# Nanobody mutations against enterobactin synthase component D

The target is enterobactin synthase component D from Kushneria: MSNAIAPPKSCWPFVSPDRGARLSLATFDVQRFDDSAFAACSMALPESLARAVPKRRAEYLAGRVCARHALARLDIHVNALPSLADRQVDWPELARGSITHARDLAAALVSTAPSHQGVGVDAERWLTPERADYLAASILTPCEQQVIGTLLPEQRARAITLTFSLKESLFKALYPLTGTRFYFHDARVEALDPMVSPGQCRLVLNCALSDTWLPGVRLIGDFADMGNHALTAVMTDAIPDSTAPRR

The starting nanobody, numbered sequentially along its chain: EVQLVESGGGLVQAGGSLRLFCAASGFTVSDFLMAWLRQAPGKRREWVATIDPGGETFYADSVKDRFTISRDNAKNTVSLQMNSLKPEDTAIYFCARYPSDRLSGSDRGFVYWGQGTQVTVSS

This is the structural model for those sequences.
Amino acid sequence: MSNAIAPPKSCWPFVSPDRGARLSLATFDVQRFDDSAFAACSMALPESLARAVPKRRAEYLAGRVCARHALARLDIHVNALPSLADRQVDWPELARGSITHARDLAAALVSTAPSHQGVGVDAERWLTPERADYLAASILTPCEQQVIGTLLPEQRARAITLTFSLKESLFKALYPLTGTRFYFHDARVEALDPMVSPGQCRLVLNCALSDTWLPGVRLIGDFADMGNHALTAVMTDAIPDSTAPRR
Amino acid sequence: EVQLVESGGGLVQAGGSLRLFCAASGFTVSDFLMAWLRQAPGKRREWVATIDPGGETFYADSVKDRFTISRDNAKNTVSLQMNSLKPEDTAIYFCARYPSDRLSGSDRGFVYWGQGTQVTVSS
């Protein structure tokens, strides 16, 4: 195993039951990273990363190591997880998943459950109050800004960090289902308590992403405090046309 | 069991008004996201308006300020008031029930549709 990437570990830090989904995490250290880590983890360095900085290569490897570990927990054994042309992961046919990394943590969330047609995970370092307030208008809708405006600076920074991460997880879950890009103000969070861990909130769409993913559609967002990182997840079924009683 | 029955469609001149109704049975309309969508001949279904359990409403840009979605919880109905109608509003209008985070049981994740009601706007 590489000196730069710790062995991946299973955990489930969320309020929602896993329902067959698997989460794997690994810590990694970019300063200890070199390309020998790919061979040590039994993975090839993709040509698309040949000229990327070491940080980018380390993040890629750490994420793929987590994904391979999580898939193995579902009895799916892969040698490689290449990127598709649009940079999405080429998941095995029956699997859906999401990979994230933030500074020194990588994670992968995968599932084969039919109810997990959209799967998103996101890790973020907790923002400082100053950085969070600087980014607030870019991340938060005006309504969200009013809701958090009465919080103390540290609590507000946690809320903004979680909201950013939840919206990233939402994007990762819905983009493969809809093919439609959307942005931070195209969704909002409701019922977010930033001082609870683990916790849940509602995510509400503000835009139409398809003729089935409409404004007002709600999803559950899960979040947890992992010490130096926030970790968030969104898992959802597809919204198919009804099979009964549609006539 | 879930059923949705639309009514109130018909022929109307441009500039006129119609009110559509959606009678729901087998569930309470205020527990779900309810929507109106429409489909013109040869075109894809198009979202028109939604009303969520809390009563918040959303509208497509093409109908904003002309159409109003509302519900009557006592009658368990959803309505669409359509004013200042244009020929491009001609379509079959469908009432739909969308999944909600308050759902339980086997129908989670499904959209349920009515059969639709024809609206025709003559120039």

All structures and effects on binding described here come from calculation, not experiment.

## Round 1

What happens when the nanobody's CDR3 takes the mutation tyrosine 98 to arginine?

It is predicted to diminish binding, so the start remains the parent sequence, the best design so far. Tyr98 packs against target Thr212 and Leu214 and hydrogen-bonds to the Asp211 backbone. The variant cannot be placed reliably, but a charge may suit this partly nonpolar patch poorly.

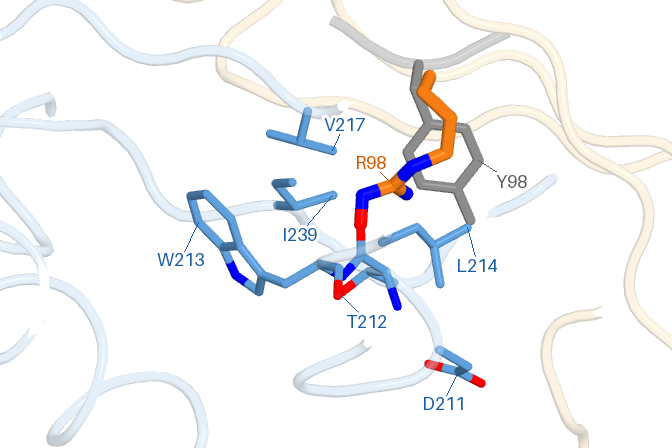
Tyrosine 98 (gray) to arginine (orange), with target Asp211, Thr212 and Leu214 in blue. Dashes in these pictures mark polar contacts in a single prediction; the discussion ignores those that don't recur across predictions.

## Round 2

How does glycine 109 to leucine, also in CDR3, fare?

The calculation disfavors it, and it is dropped. Gly109 only grazes target Ala238, Ile239 and Pro240. Leucine may crowd them or restrict the loop, though its position is uncertain.

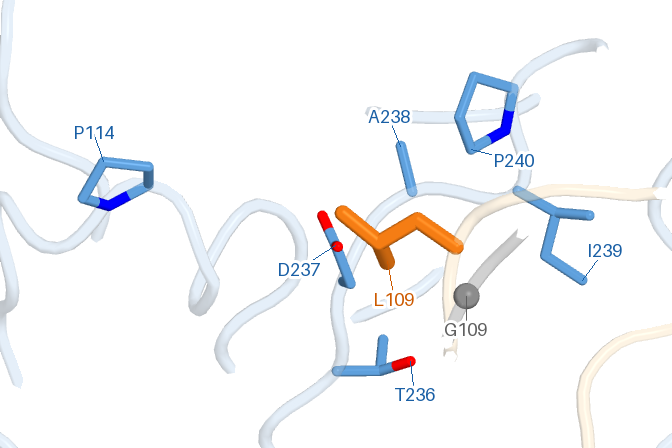
Glycine 109 to leucine, overlaid on the parent's pose near target Ala238, Ile239 and Pro240.

## Round 3

What follows from glutamate 56 to arginine in CDR2, with aspartate 101 to glutamate in CDR3?

The pair is predicted to be damaging and is discarded. Glu56 forms a salt bridge with target Arg188, despite lying near Glu190, and Asp101 rests against target Arg218. Reversing the charge would forfeit that bridge, but the new contacts are unclear and neither mutation is tested alone.

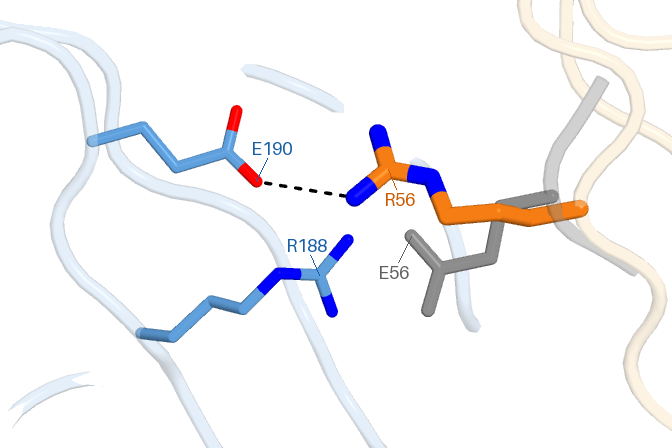
Glutamate 56 to arginine, with target Arg188 and Glu190.

## Round 4

How does CDR3 respond to aspartate 101 to tryptophan, phenylalanine 110 to tyrosine and tyrosine 112 to leucine?

Predicted binding diminishes, and the parent sequence stands. Asp101 originally meets target Arg218, while both aromatic rings lean on target Ser242. Without a dependable model of the variant, the cause stays open.

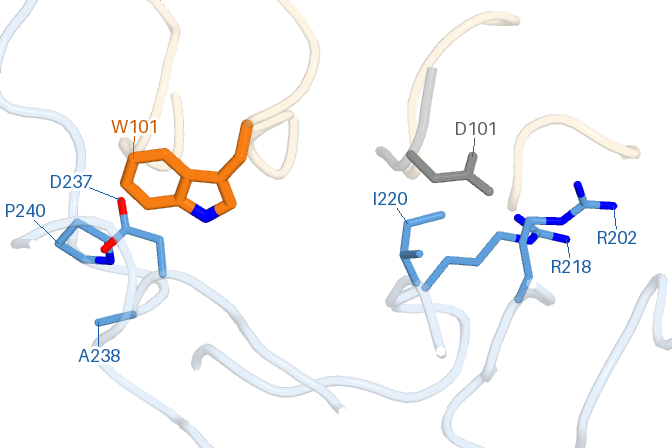
Aspartate 101 to tryptophan, overlaid on the parent's pose near target Arg218 and Ile220.

## Round 5

What does valine 111 to asparagine do in CDR3?

It is disfavored by the calculation and set aside. Val111 uses its backbone to hydrogen-bond with target Pro240 and Ser242. Asparagine could in principle do likewise, and its placement is uncertain, so the contacts do not explain the result.

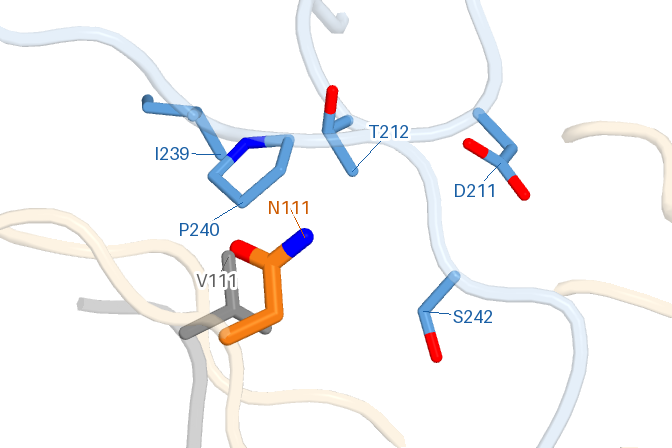
Valine 111 to asparagine, with target Thr212, Pro240 and Ser242.

## Round 6

And valine 111 to leucine?

This too is predicted to be damaging, so valine stays. Leucine's different shape might disturb the backbone bonds to target Pro240 and Ser242, but no trustworthy structure confirms it.

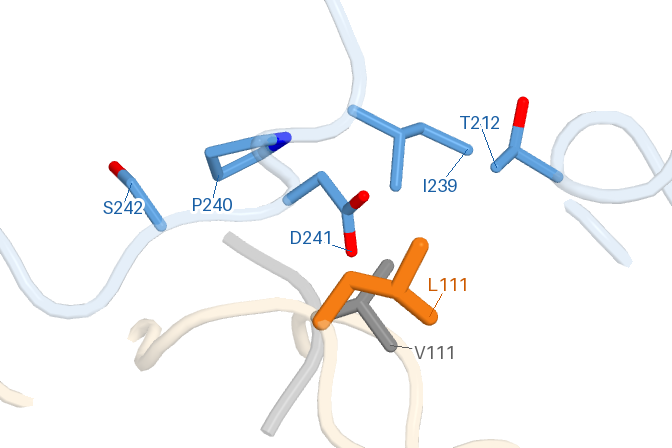
Valine 111 to leucine, with target Pro240, Asp241 and Ser242.

## Round 7

What is the effect of leucine 33 to glycine in CDR1?

The mutation is predicted to diminish binding and is not kept. Leu33 lies against target Gly216 and Val217, in a strand. The variant's arrangement is unresolved, but removing the side chain probably sacrifices that nonpolar contact.

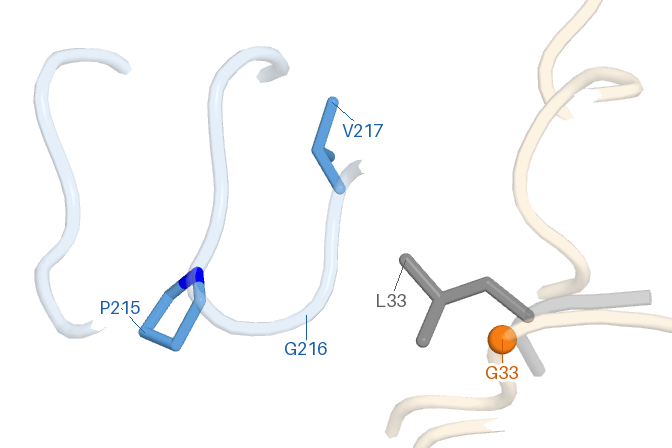
Leucine 33 to glycine, with target Pro215, Gly216 and Val217.

## Round 8

What comes of leucine 103 to asparagine with aspartate 107 to threonine, both in CDR3?

The pair is favored by the calculation and enters the parent sequence. Neither old residue has a lasting contact, whereas Asn103 brushes target Ile220 and Thr107 brushes target Asp237. The nanobody shifts, losing its framework Arg45 salt bridges to target Asp211 and Asp241 and its Val111 backbone bond to target Pro240. Removing a negative charge near Asp237 may help, but such light contacts hardly explain the gain, and neither mutation is isolated.

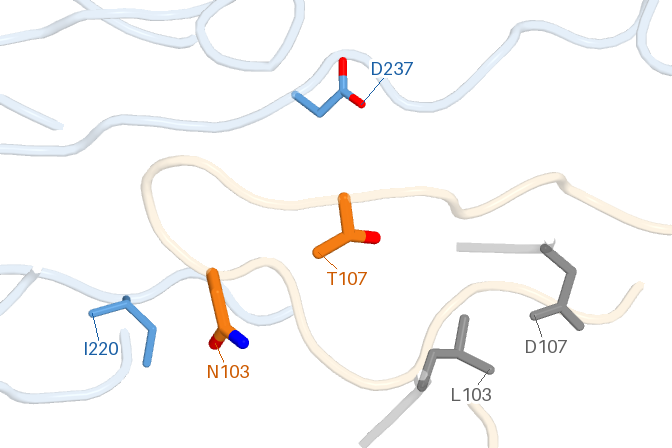
Leucine 103 to asparagine and aspartate 107 to threonine near target Ile220 and Asp237, with the old binder overlaid on the new pose.

## Round 9

How do aspartate 52 to serine and glutamate 56 to tyrosine in CDR2 fare alongside serine 100 to threonine in CDR3?

They are predicted to be damaging and are left behind. In the parent, Asp52 and Glu56 form salt bridges with target Arg218 and Arg188, respectively, while Ser100 has no consistent partner. Losing both acids is a plausible cause, although the variant has no reliable structure.

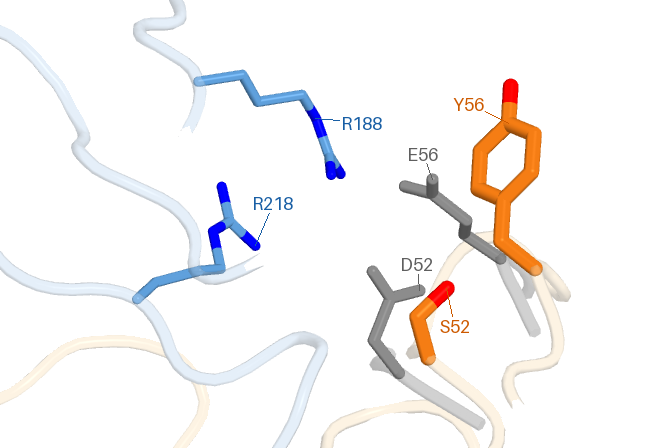
Aspartate 52 to serine and glutamate 56 to tyrosine, with target Arg188 and Arg218.

## Round 10

What does the calculation make of tyrosine 98 to leucine?

It is predicted to boost binding greatly and is carried forward. Leucine gives up tyrosine's hydrogen bond to the target Asp211 backbone but still packs against Thr212 and Leu214. As the nanobody resettles, its Arg45 regains the bridge to Asp211, its Val111 meets Thr212, and its Thr50 leaves Leu214. A smaller nonpolar side chain seems to fit this patch better than tyrosine or arginine.

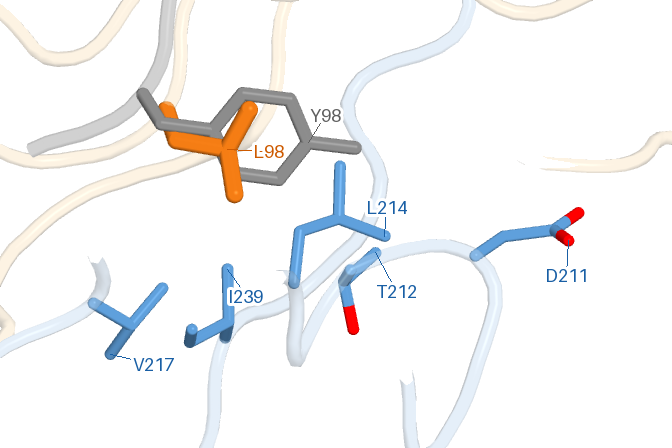
Tyrosine 98 to leucine, with target Asp211, Thr212 and Leu214.

## Round 11

What about leucine 33 to tyrosine?

The calculation strongly disfavors it, and leucine remains against target Gly216 and Val217. Tyrosine cannot be positioned with confidence, but its ring may be too bulky. Given the glycine result, this spot appears to suit an intermediate size.

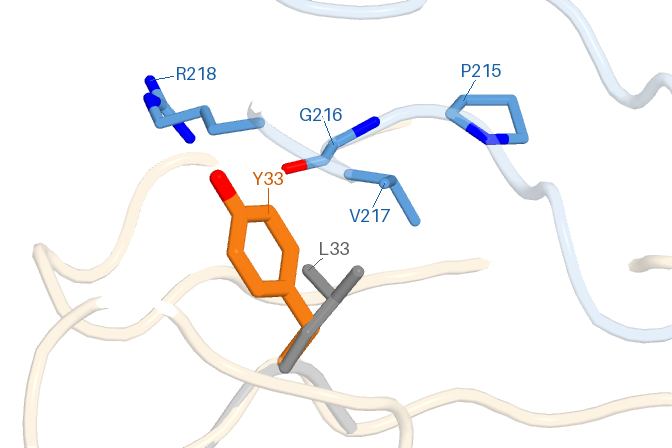
Leucine 33 to tyrosine, overlaid on the parent's pose near target Gly216 and Val217.

## Round 12

What if leucine 33 to tyrosine accompanies glutamate 56 to glutamine and leucine 98 to asparagine?

Predicted binding falls sharply, leaving the parent sequence unchanged. The new contacts are unknown, but glutamine cannot keep Glu56's salt bridges to target Arg188 and Arg218, and asparagine may replace Leu98 poorly against target Thr212 and Leu214. Tyr33 alone is already strongly disfavored, so the cost of the others cannot be judged.

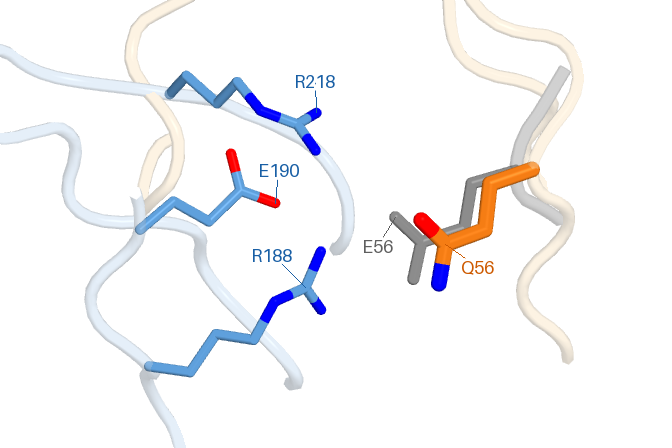
Glutamate 56 to glutamine, overlaid on the parent's pose near target Arg188, Glu190 and Arg218.

## Round 13

How does valine 111 to asparagine fare in the current parent sequence?

Here it is predicted to be advantageous and is kept. Asn111 retains valine's packing against target Thr212 and backbone bonds with Pro240 and Ser242. It also packs against target Asp241 and adds hydrogen bonds to Asp241, Ser242 and the Ile239 backbone. The nanobody moves, returning its Thr50 to target Leu214 and bonding its Ser100 and Arg102 to the backbones of target Arg218 and Thr212, respectively.

The same mutation is disfavored in round 5, so the intervening changes presumably position the amide to reach polar partners.

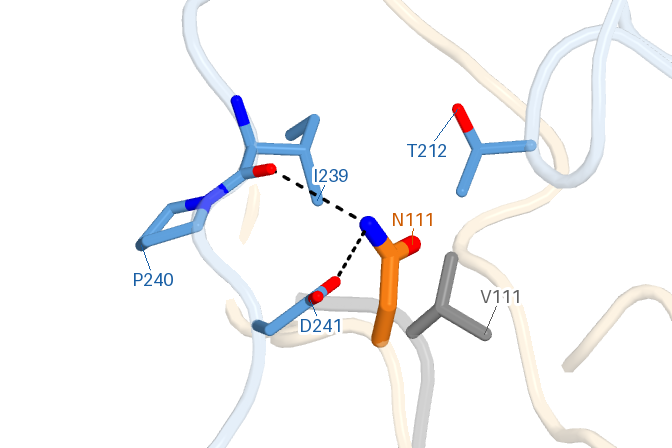
Valine 111 to asparagine, with target Thr212, Ile239, Pro240 and Asp241.

## Round 14

What results from threonine 50 to phenylalanine in CDR2 plus phenylalanine 110 to asparagine in CDR3?

The pair is predicted to be highly damaging and is dropped. Thr50 touches target Leu214 and hydrogen-bonds to the Pro215 backbone, while Phe110 covers target Pro240 and Ser242. A phenyl ring cannot make that bond, and asparagine offers less packing surface. Either could matter, as the variant's geometry is undetermined.

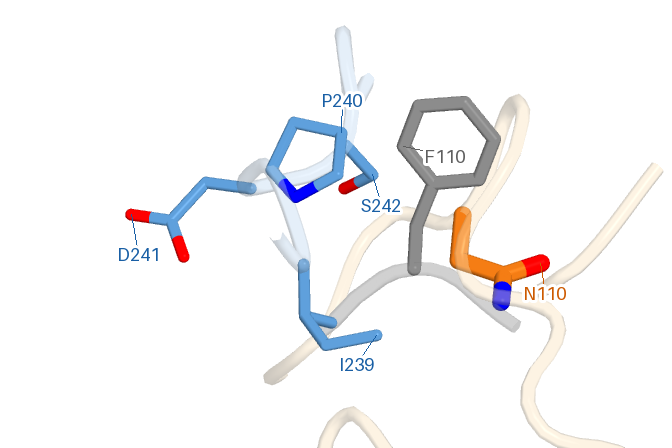
Phenylalanine 110 to asparagine, overlaid on the parent's pose near target Pro240 and Ser242.

## Round 15

How do aspartate 52 to threonine, serine 100 to alanine and phenylalanine 110 to arginine perform together?

They are predicted to boost binding, and all join the parent sequence. Thr52 packs against target Gly216, which Asp52 by now only skims. Ala100 keeps the backbone bond to target Arg218, and Arg110 preserves the packing against target Pro240 and Ser242.

Elsewhere, nanobody Ser104 gains hydrogen bonds with target Arg19 and Met235 and rests against the latter. Nanobody Asn103 releases target Met235 and Thr236, and Leu33 leaves target Val217. No single mutation can take the credit.

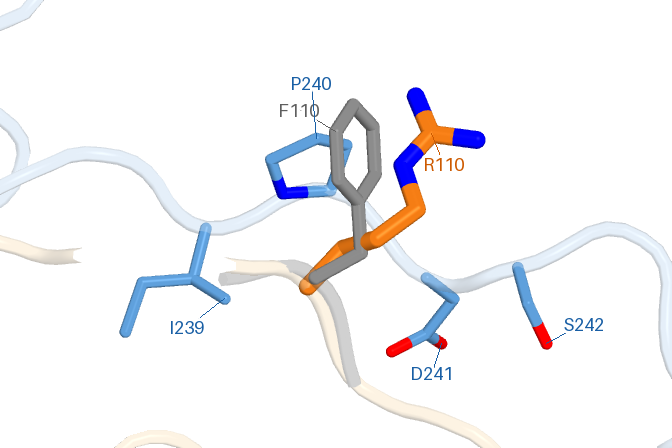
Phenylalanine 110 to arginine, with target Pro240, Asp241 and Ser242.

## Round 16

What happens with arginine 102 to tyrosine and threonine 107 to glycine in CDR3?

The calculation disfavors the pair, and neither is retained. Tyr102 keeps arginine's contacts with target Trp213, Val217, Arg218 and Ile239 but loses those with Thr212, Leu219 and Asp237. Gly107 gives up threonine's hydrogen bonds to target Asp237 and its packing against Asp237 and Ile239. These losses probably outweigh Leu33's renewed contact with target Val217.

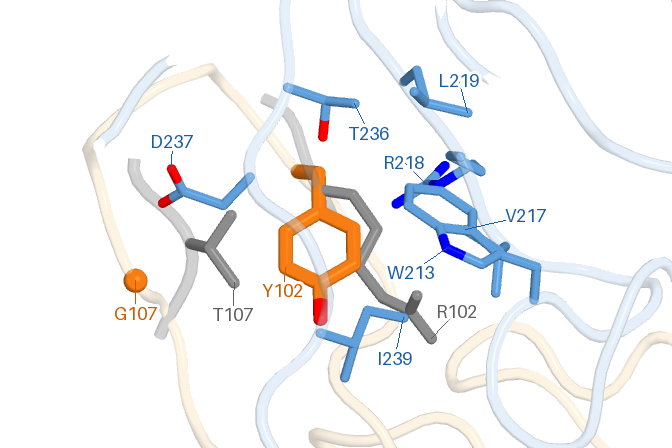
Arginine 102 to tyrosine and threonine 107 to glycine, with target Trp213, Leu219, Asp237 and Ile239.

## Round 17

What follows from phenylalanine 58 to histidine in CDR2, with arginine 102 to tyrosine and asparagine 111 to serine?

The set is predicted to diminish binding greatly and is discarded. His58 still meets target Pro215 but no longer Gly216. Tyr102 trades contacts with target Leu219 and Asp237 for packing against Thr212 and a bond to Thr236. Ser111 bonds only to the target Pro240 backbone, losing Thr212, Asp241 and Ser242. Nanobody Ser104 also lets go of target Arg19 and Met235, although Leu33 regains target Val217. The damage may therefore be spread over several sites.

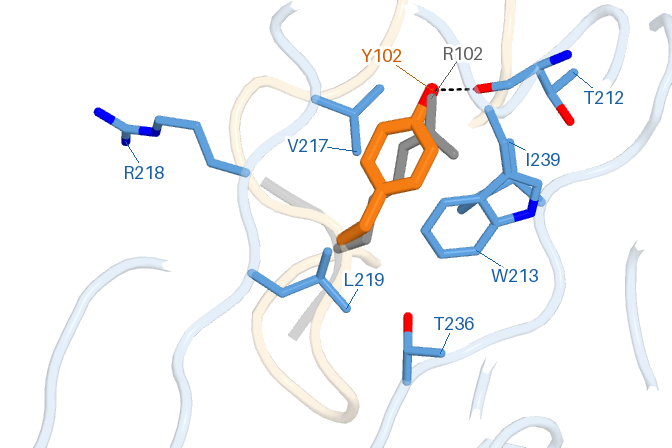
Arginine 102 to tyrosine, with target Thr212, Trp213, Leu219 and Thr236.

## What the target wants from a binder

The best design comes from round 15 and is strongly favored over the start by the calculation: EVQLVESGGGLVQAGGSLRLFCAASGFTVSDFLMAWLRQAPGKRREWVATITPGGETFYADSVKDRFTISRDNAKNTVSLQMNSLKPEDTAIYFCARLPADRNSGSTRGRNYWGQGTQVTVSS

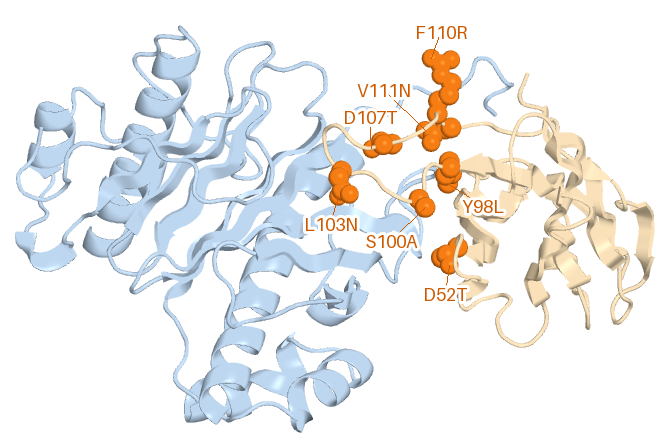
The whole final complex, with the target pale blue, the binder pale orange and side chains that differ from the start as orange spheres.

The predictions favor a CDR3 that hydrogen-bonds backbone to backbone with the target, joining nanobody positions 100, 102, 104 and 111 to target Arg218, Met235, Asp237, Pro240 and Ser242. Its preferred side chains include a long Arg102 across target Trp213, Val217, Leu219 and Ile239, and neutral, polar Asn103 and Thr107 beside target Ile220 and Asp237. Asn111 reaches target Asp241 but is favored only after other CDR3 changes.

Around target Thr212 to Gly216, the models favor nonpolar packing from nanobody Leu33, Trp47, Phe58 and especially Leu98, with a small hydrogen-bonding Thr50. Complementary charges pair nanobody Arg45 with target Asp211, Glu56 with target Arg188, and Asp101 with target Arg218. Nanobody Thr52, Ala100 and Arg110 are supported only as a group.

In the backgrounds tried, the predictions argue against glycine or tyrosine at nanobody position 33, arginine at 98, and leucine at 109 or 111. More tentatively, because these mutations come only in combinations, they discourage removing the acid at 56, adding bulk at 50, or replacing Phe58, Arg102 or Thr107.